# Fitting a helical minibinder to a potassium uptake protein

A methionine lay among the strands of the target, a potassium uptake system protein from the Terrabacteria group, with leucines and valines nearby and charged residues toward the edges. Our binder was a 64-residue miniprotein of three helices. Every structure and binding effect here was computed, and none was measured.

Target sequence: MIDGLPAPWRHYSERDHGHVLVASVFPAGHCVEYTSATRRLVWGIVGARQFDSIQVTRMANATTLQPERVAIIGLGRFGMSLARELHDLGYEVTAVDIDERRVADVANFVALAAQGDGTDEELLRSLAVDHSDVAIVAQGQSLEGSVLATLLLKRLEVPWIVAKARTRLHGELLERIGADRVVYPEAEAGSRLAHSLGVRNINDYISLTESSGVAKVVAPPHFIGHTIAELGTSQHAQLNLLMIKRGRRAVVMPHFEERIQTGDELLLVGPDIEIYKFMHPGRELA

Starting binder: NDDDDEIERREMVAVARGFAKILRSRGITDTDEILAFLAEILKRVYGVDPEDIPEEAIEAVRRS

Here is the predicted structure of the unmutated complex.
């Protein structure tokens, strides 16, 4: 197995990631990458099943036991929520905002909070932002500020930069100047709400989280006669067909070859946006 | 009849097992929370109240 890797471990990474992770028991010098974003040591997964007593686990533990350091520039609603959630997940958070009250709100739980300008290089270096594993530009008040902060973080060589954008043009600019990921929190929240409302109007709906749930829907005419495989449920992230209720009977966890019949009721479990897209092919909200 | 009741009971156990598997794969791992969601599903699909949920279905969640 040193040169050949099992197929299952190659797919441990997230579906859209290029993570290629390999591990085997104690091959000195066997290079296995285990990263949070692009590459990972798959050893932690393989070791948990086959090799849980090994030194590769300790190397991965050294990486995973040390909390990742995250800098947040801007403590508006998004930045504040992010600081709280990352803290709760065990990250070491450094937060910066020009508003002293916002800084005070997080100071009791983040590792470091400072009042100041997120575009001030001397300030960011004094807070060791240049040593962060991730930096998040969460300020949304000015285009110039977000651009300057992103450029500064790129100059500081922060390895992963996430930036908040208000518009697509803003986001495209941030990507071109070096942001590794652009997010649109307000648009994403609006989209989630709209999809939740739309899904709720289909039939019965049970909310599981703020953005996912269980929907009971009558199979629309364009599903009739098609198999689950043909309808493409697997093309929708985290969408599952839990059951088909057919008259007095149910087909629970149906096989992909099961055909949809007139009158079938489908129980779908997944993100609201994926439920909506599955039920309304070709009708996109954003 | 008794055959239909047994079929529904088996369906509820299968739903419980399948639903718990799905939720746990998504990081919803609290058994009591999963049971609460299951109760809502079973009420809407089979019309059963929480106190009438087959114990085997509840056990299927706890063991999964």
């Amino acid at each position: 197995m040193i040169d050949g890797l099992p197929a299952p471990w190659r797919h441990y990474s997230e579906r859209d990631h290029g993570h290629v992770l390999v591990a085997s028991v104690f091959p000195a010098g066997h290079c296995v990458e285990y990263t949070s974003a692009t590459r990972r040591l798959v050893w932690g997964i393989v070791g948990a099943r086959q090799f849980d007593s090994i030194q590769v686990t300790r190397m991965a533990n050294a990486t995973t036991l040390q909390p990742e350091r995250v800098a947040i520039i801007g403590l508006g609603r998004f930045g504040m929520s992010l600081a709280r959630e990352l803290h709760d997940l065990g990250y070491e958070v450094t937060a910066v905002d020009i508003d002293e009250r916002r800084v005070a709100d997080v100071a009791n739980f983040v590792a470091l909070a400072a009042q100041g300008d997120g575009t001030d290089e001397e300030l960011l270096r004094s807070l060791a932002v240049d040593h962060s594993d991730v930096a998040i530009v969460a300020q949304g008040q000015s285009l110039e500020g977000s651009v300057l902060a992103t450029l500064l973080l790129k100059r500081l060589e922060v390895p992963w930069i996430v930036a908040k954008a208000r518009t697509r043009l803003h986001g495209e600019l941030l990507e071109r100047i070096g942001a590794d990921r652009v997010v649109y929190p307000e648009a994403e929240a609006g989209s989630r709400l709209a999809h939740s409302l739309g899904v709720r109007n289909i039939n019965d709906y049970i909310s599981l989280t703020e953005s996912s749930g269980v929907a009971k829907v009558v199979a629309p005419p364009h599903f009739i006669g098609h198999t689950i495989a043909e309808l493409g449920t697997s093309q929708h992230a985290q969408l599952n067909l839990l059951m088909i209720k057919r008259g007095r009977r149910a087909v629970v966890m149906p096989h992909f070859e099961e055909r949809i019949q007139t009158g079938d009721e489908l129980l779908l479990v997944g993100p609201d946006i994926e439920i909506y897209k599955f039920m309304h092919p070709g009708r996109e909200l954003a | 009849n008794d055959d239909d009741d047994e079929i529904e009971r088996r369906e509820m156990v299968a739903v419980a097992r399948g639903f718990a598997k799905i939720l746990r794969s998504r990081g919803i791992t609290d058994t009591d929370e999963i049971l609460a969601f299951l109760a809502e599903i079973l009420k809407r699909v089979y019309g059963v109240d929480p106190e009438d949920i087959p114990e085997e279905a509840i056990e299927a969640v706890r063991r999964s």

At the outset, binder helix 1 ran from the target's Arg249 past Leu242 to Gln238, while helix 2 covered its Ile206, Leu208 and Met243. Each mutant was built on and compared with the baseline, the best design up to that point.

## V15Y

Binder Val15, in helix 1, rested against target Val252. Swapping it for tyrosine was predicted to be severely damaging. The mutant had no reliable bound pose, perhaps because the ring was too large for that space.

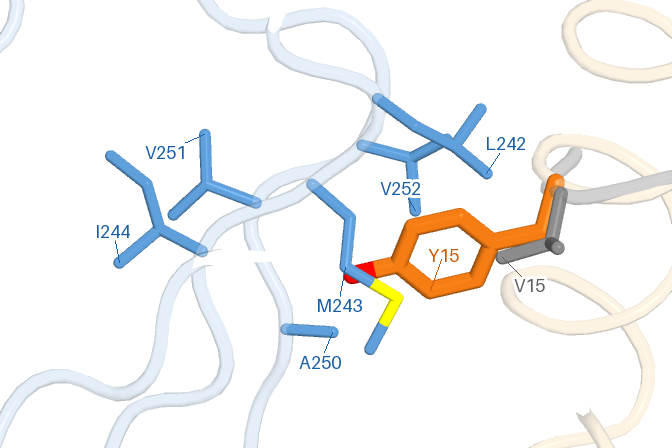
V15Y near target Leu242, Met243 and Val252, with the old side chain gray, the new one orange and target residues blue. The close-ups each come from a single predicted structure, whose polar contacts are dashed; the discussion ignores those that don't recur across predictions.

## E8Q

Glu8, earlier in helix 1, had no lasting contact with the target. With glutamine there, computed binding went up, and this became the baseline. Gln8 made no steady contact either, but the pose shifted: binder Asp4 formed a salt bridge with target Arg249, and Val15 reached target Met243. Any benefit from removing the charge was probably indirect.

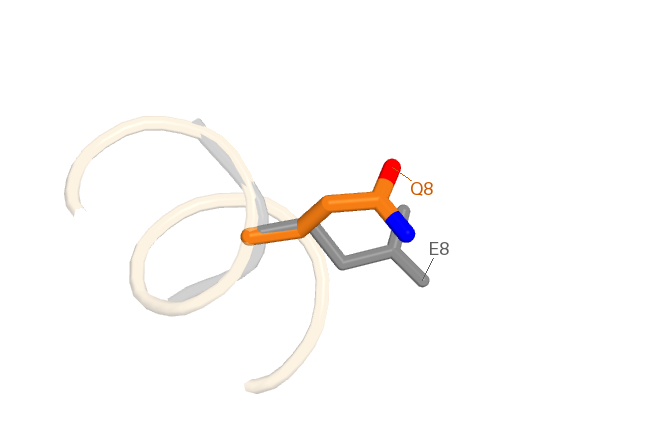
E8Q, with no target residue close enough to draw.

## R44I

In helix 2, Arg44 hydrogen-bonded to the backbone of target Tyr205 and leaned on Ile206. The isoleucine mutant was superior by the score and was carried forward. In a shifted pose, Ile44 packed against target Asp204 and Ile206, and its backbone accepted a hydrogen bond from Lys216. A compact hydrocarbon may have suited this strand surface better than a long, positive side chain near a lysine.

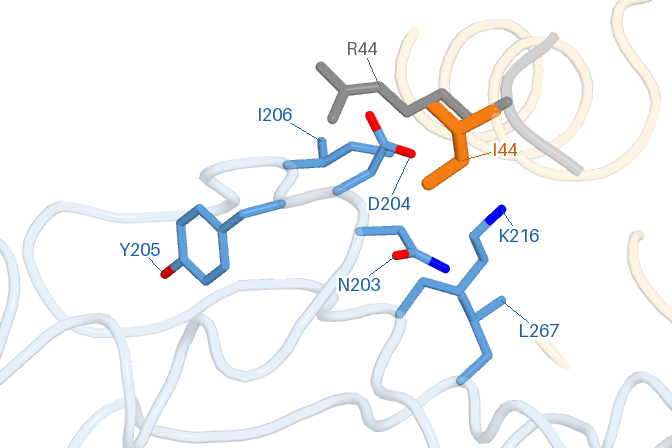
R44I with target Asp204, Tyr205, Ile206 and Lys216.

## V15A

Binder Val15 now touched both Met243 and Val252 of the target. The alanine mutant was expected to be a much weaker binder. Ala15 only grazed target Leu242, Met243 and Val252, and a new contact between binder Tyr46 and target Lys245 did not compensate. A lone methyl group seemed too small to fill the space.

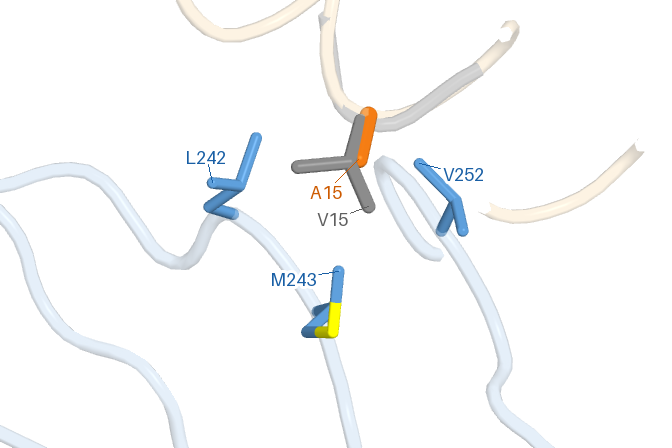
V15A with target Leu242, Met243 and Val252.

## R26S

Arg26, in helix 1, packed against target Gln238 and Val269 and hydrogen-bonded to both their backbones and to Asn240. Serine sent computed binding sharply down. The pose moved, and Ser26 held no steady contact. It presumably lacked the reach and the multiple hydrogen-bond donors of arginine.

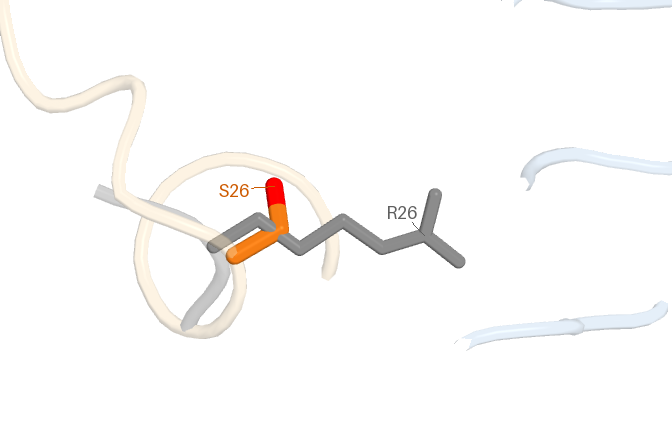
R26S, with no target residue within drawing range.

## E33R/E40Q/V45T

All three swaps fell in helix 2. Glu33 had no steady partner, Glu40 lay on target Ile206, and Val45 touched target Met243, Lys245 and Leu267. Together they were predicted to be advantageous, giving a new baseline.

Arg33 hydrogen-bonded to the backbone of target Leu208, and Gln40 stayed on Ile206. Thr45 kept only Leu267, while binder Tyr46 took over Met243 and Lys245. The added hydrogen bond or the repacking could have helped, but no swap was tested alone.

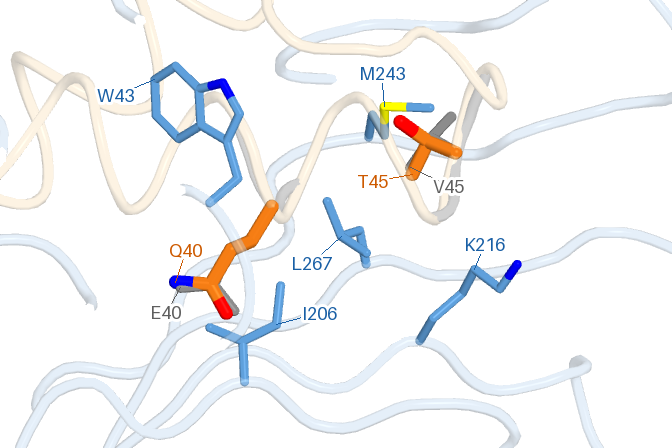
V45T and E40Q with target Ile206, Lys216, Met243 and Leu267.

## K43F/D52Q/R62E

Lys43 in helix 2, Asp52 in a loop and Arg62 in helix 3 all lacked stable target contacts. The triple swap was predicted to be tolerated, with no real gain, so the baseline stood. The pose shifted, but Phe43 merely brushed target Asp16 and the other two stayed free, apparently adding little to the interface.

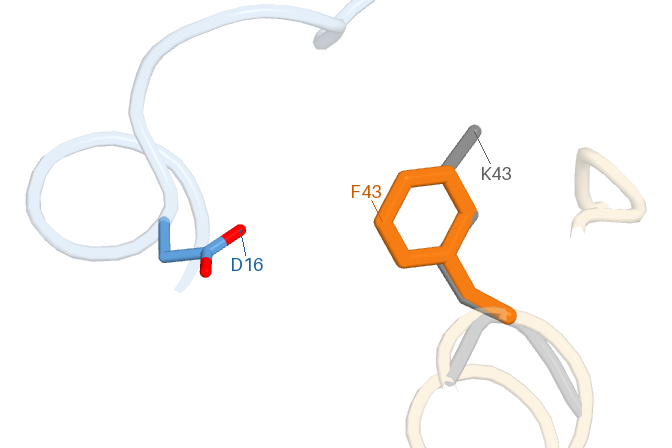
K43F beside target Asp16.

## F19M/D32S/D52K

Phe19, in helix 1, sat on target Val214 and Leu242, whereas Asp32 in helix 2 and Asp52 had no regular partners. This mutant was inferior by the score and was dropped. Met19 retained only Leu242, and Ser32 and Lys52 stayed unengaged. The pose shifted, bringing binder Ile22, Leu23 and Phe37 onto target Leu242, Leu208 and Ile206, respectively. Losing the ring was a plausible cause, though the accompanying swaps left that uncertain.

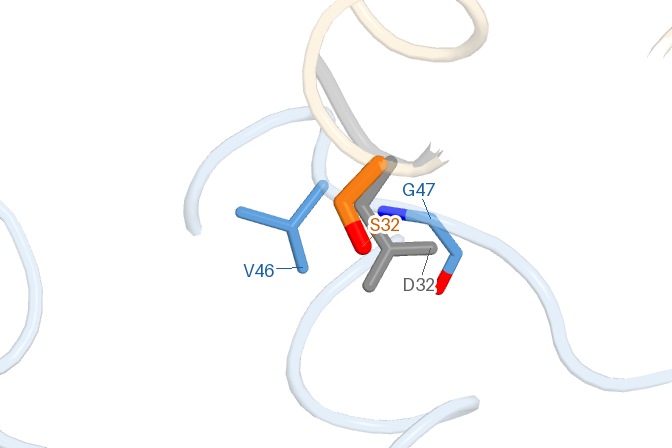
D32S near target Val46 and Gly47.

## F19Q

Here Phe19, which spanned target Val214 and Leu242, was changed alone to glutamine. Computed binding fell steeply, and no dependable pose emerged. A polar amide was probably a poor partner for two hydrocarbon side chains. Like the methionine mutant, this suggested a preference for a broad, nonpolar ring.

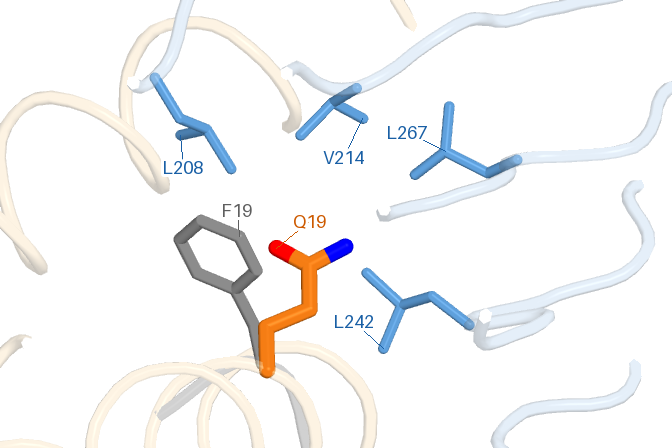
F19Q amid target Leu208, Val214, Leu242 and Leu267.

## I22S/I44Q/R62F

Ile22, in helix 1, packed against target Asn240, Met253 and Val269. Ile44 engaged target Asp204, Ile206 and Lys216, while Arg62 had no steady contact. The combination was predicted to be highly damaging. The model could not place this binder with confidence. Turning two interface isoleucines polar likely cost packing, but the blame could not be apportioned.

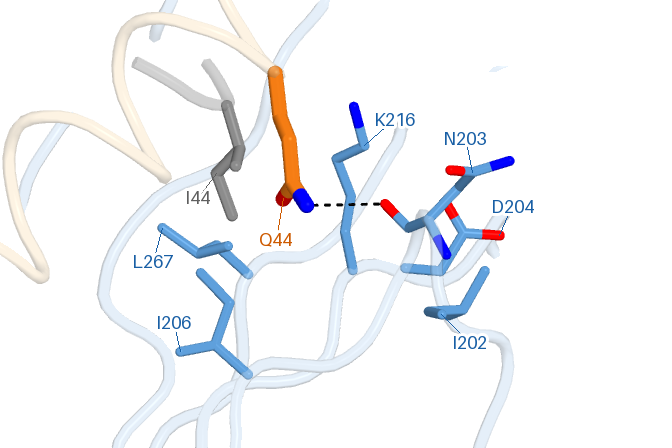
I44Q with target Asp204, Ile206, Lys216 and Leu267.

## P50A

Pro50 lay in a binder loop without a persistent target contact. Alanine left computed binding about level and was not kept. The pose moved, yet Ala50 found no partner, which suggested that the interface did not depend on the proline's rigidity.

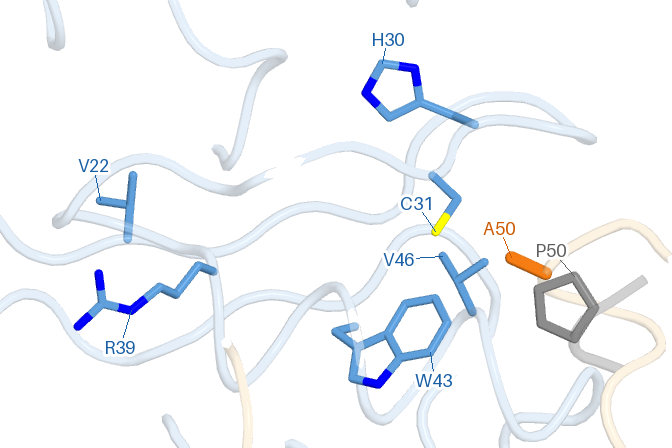
P50A with target His30, Arg39 and Trp43.

## E55W

Glu55, in helix 3, also had no steady hold on the target. The tryptophan mutant was neither superior nor inferior by the score, and the baseline remained. Despite a change in pose, the large ring found no stable surface to cover.

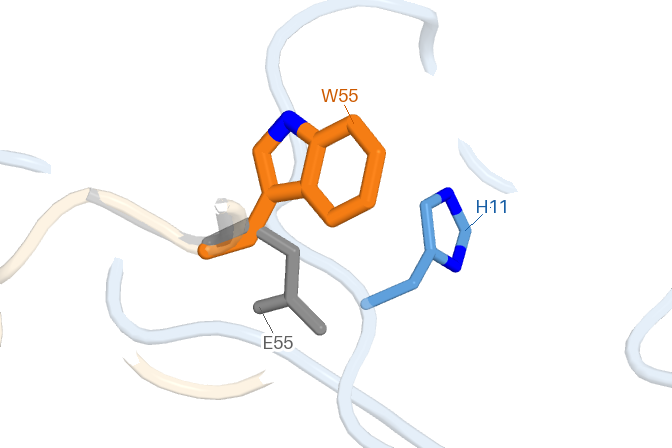
E55W near target His11.

## V15R

Binder Val15, nestled against target Met243 and Val252, was next swapped for arginine. This mutant was expected to bind far more weakly, and it yielded no credible pose. Arginine brought both length and charge to a nonpolar spot. Taken with tyrosine and alanine, it pointed to a space fitted to something like valine.

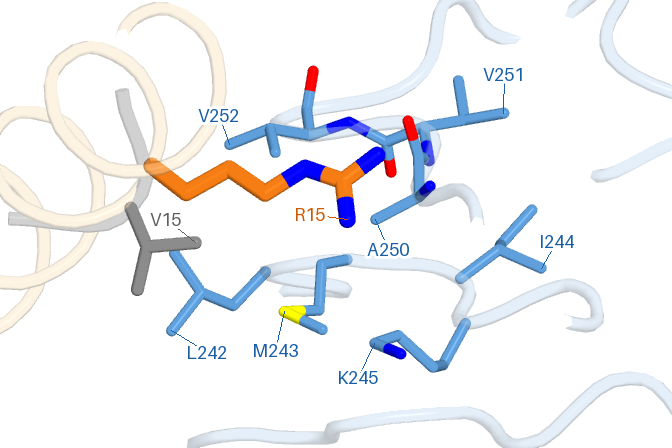
V15R with target Met243, Lys245 and Val252.

## E59I

Glu59 was another helix 3 residue without a lasting target contact. Isoleucine was predicted to be tolerated but no better, so it was left behind. The pose shifted without engaging Ile59, and the extra hydrophobic surface seemingly went unused.

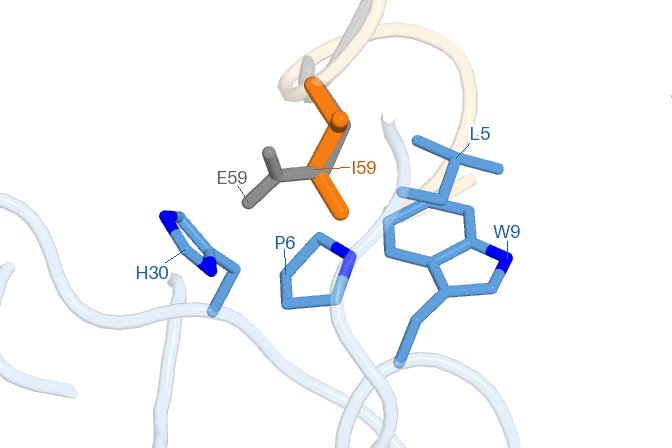
E59I with target Leu5, Pro6, Trp9 and His30.

## I22H

Binder Ile22, in contact with target Asn240, Met253 and Val269, was swapped for histidine. Computed binding went down a long way. His22 hydrogen-bonded to Asn240 and still touched Val269, but lost Met253. As the pose shifted, binder Arg26 lost its hydrogen bonds to target Gln238 and Asn240, and binder Glu11 traded packing on target Arg249 for Val252. One new hydrogen bond apparently could not repay the disruption around it.

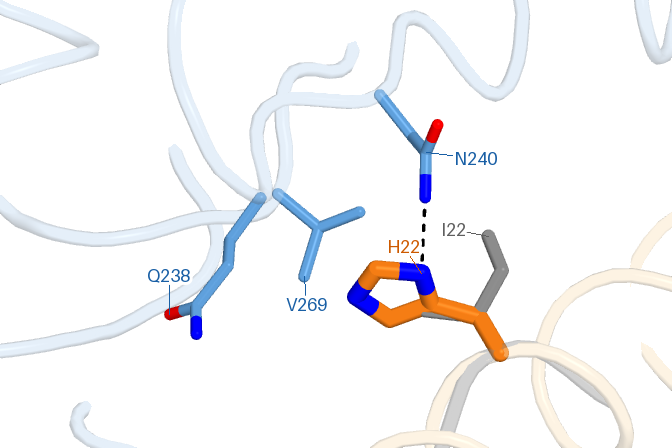
I22H with target Gln238, Asn240 and Val269.

## E11W/I22Q/P50M

Glu11, in helix 1, packed on target Arg249 and Ala250 and hydrogen-bonded to the latter's backbone. Ile22 covered target Asn240, Met253 and Val269, and Pro50 had no steady partner. By the score, this mutant was greatly inferior. No trustworthy pose remained. Glutamine fitted the pattern of polar residues faring poorly at position 22, although losing Glu11 could also have mattered.

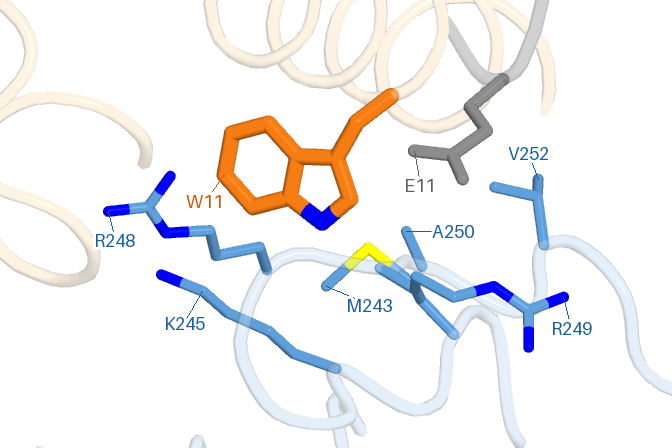
E11W with target Arg248, Arg249, Ala250 and Val252.

## What this target wanted from a binder

The best design carried E8Q/E33R/E40Q/R44I/V45T. It had a confidently modelled interface and was expected to be a much stronger binder than the start.

Final binder: NDDDDEIQRREMVAVARGFAKILRSRGITDTDRILAFLAQILKITYGVDPEDIPEEAIEAVRRS

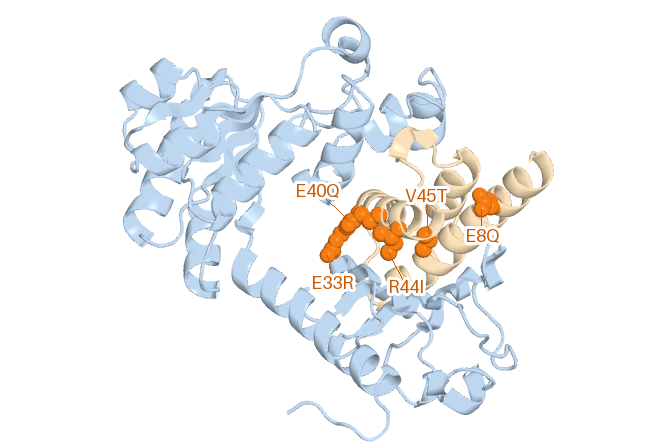
The final complex, with the target pale blue, the binder pale orange and side chains that differ from the start as orange spheres.

The predictions favored a closely fitted nonpolar center on helix 1. That meant a valine-sized residue at binder position 15 against target Met243 and Val252, an aromatic ring at 19 over Val214 and Leu242, and a branched hydrocarbon at 22 by Met253 and Val269. Beside these, they favored a long hydrogen-bond donor, Arg26, reaching target Gln238, Asn240 and Val269. At the other end, binder Asp4 paired with target Arg248 and Arg249, and Glu11 bonded to the Ala250 backbone, though neither was tested alone. Nearby, neutral glutamine was preferred to glutamate at binder position 8.

On helix 2, the predictions favored isoleucine over arginine at position 44, against target Ile206. Arg33, Gln40 and Thr45 were supported only as a set. Binder Phe37, Ile41 and Tyr46 supplied further packing but were never varied.

The changes to avoid, by these predictions, were shrinking or greatly enlarging Val15, making positions 19 or 22 polar, and cutting Arg26 short. Hydrophobic swaps in helix 3 and the loop before it offered no computed gain.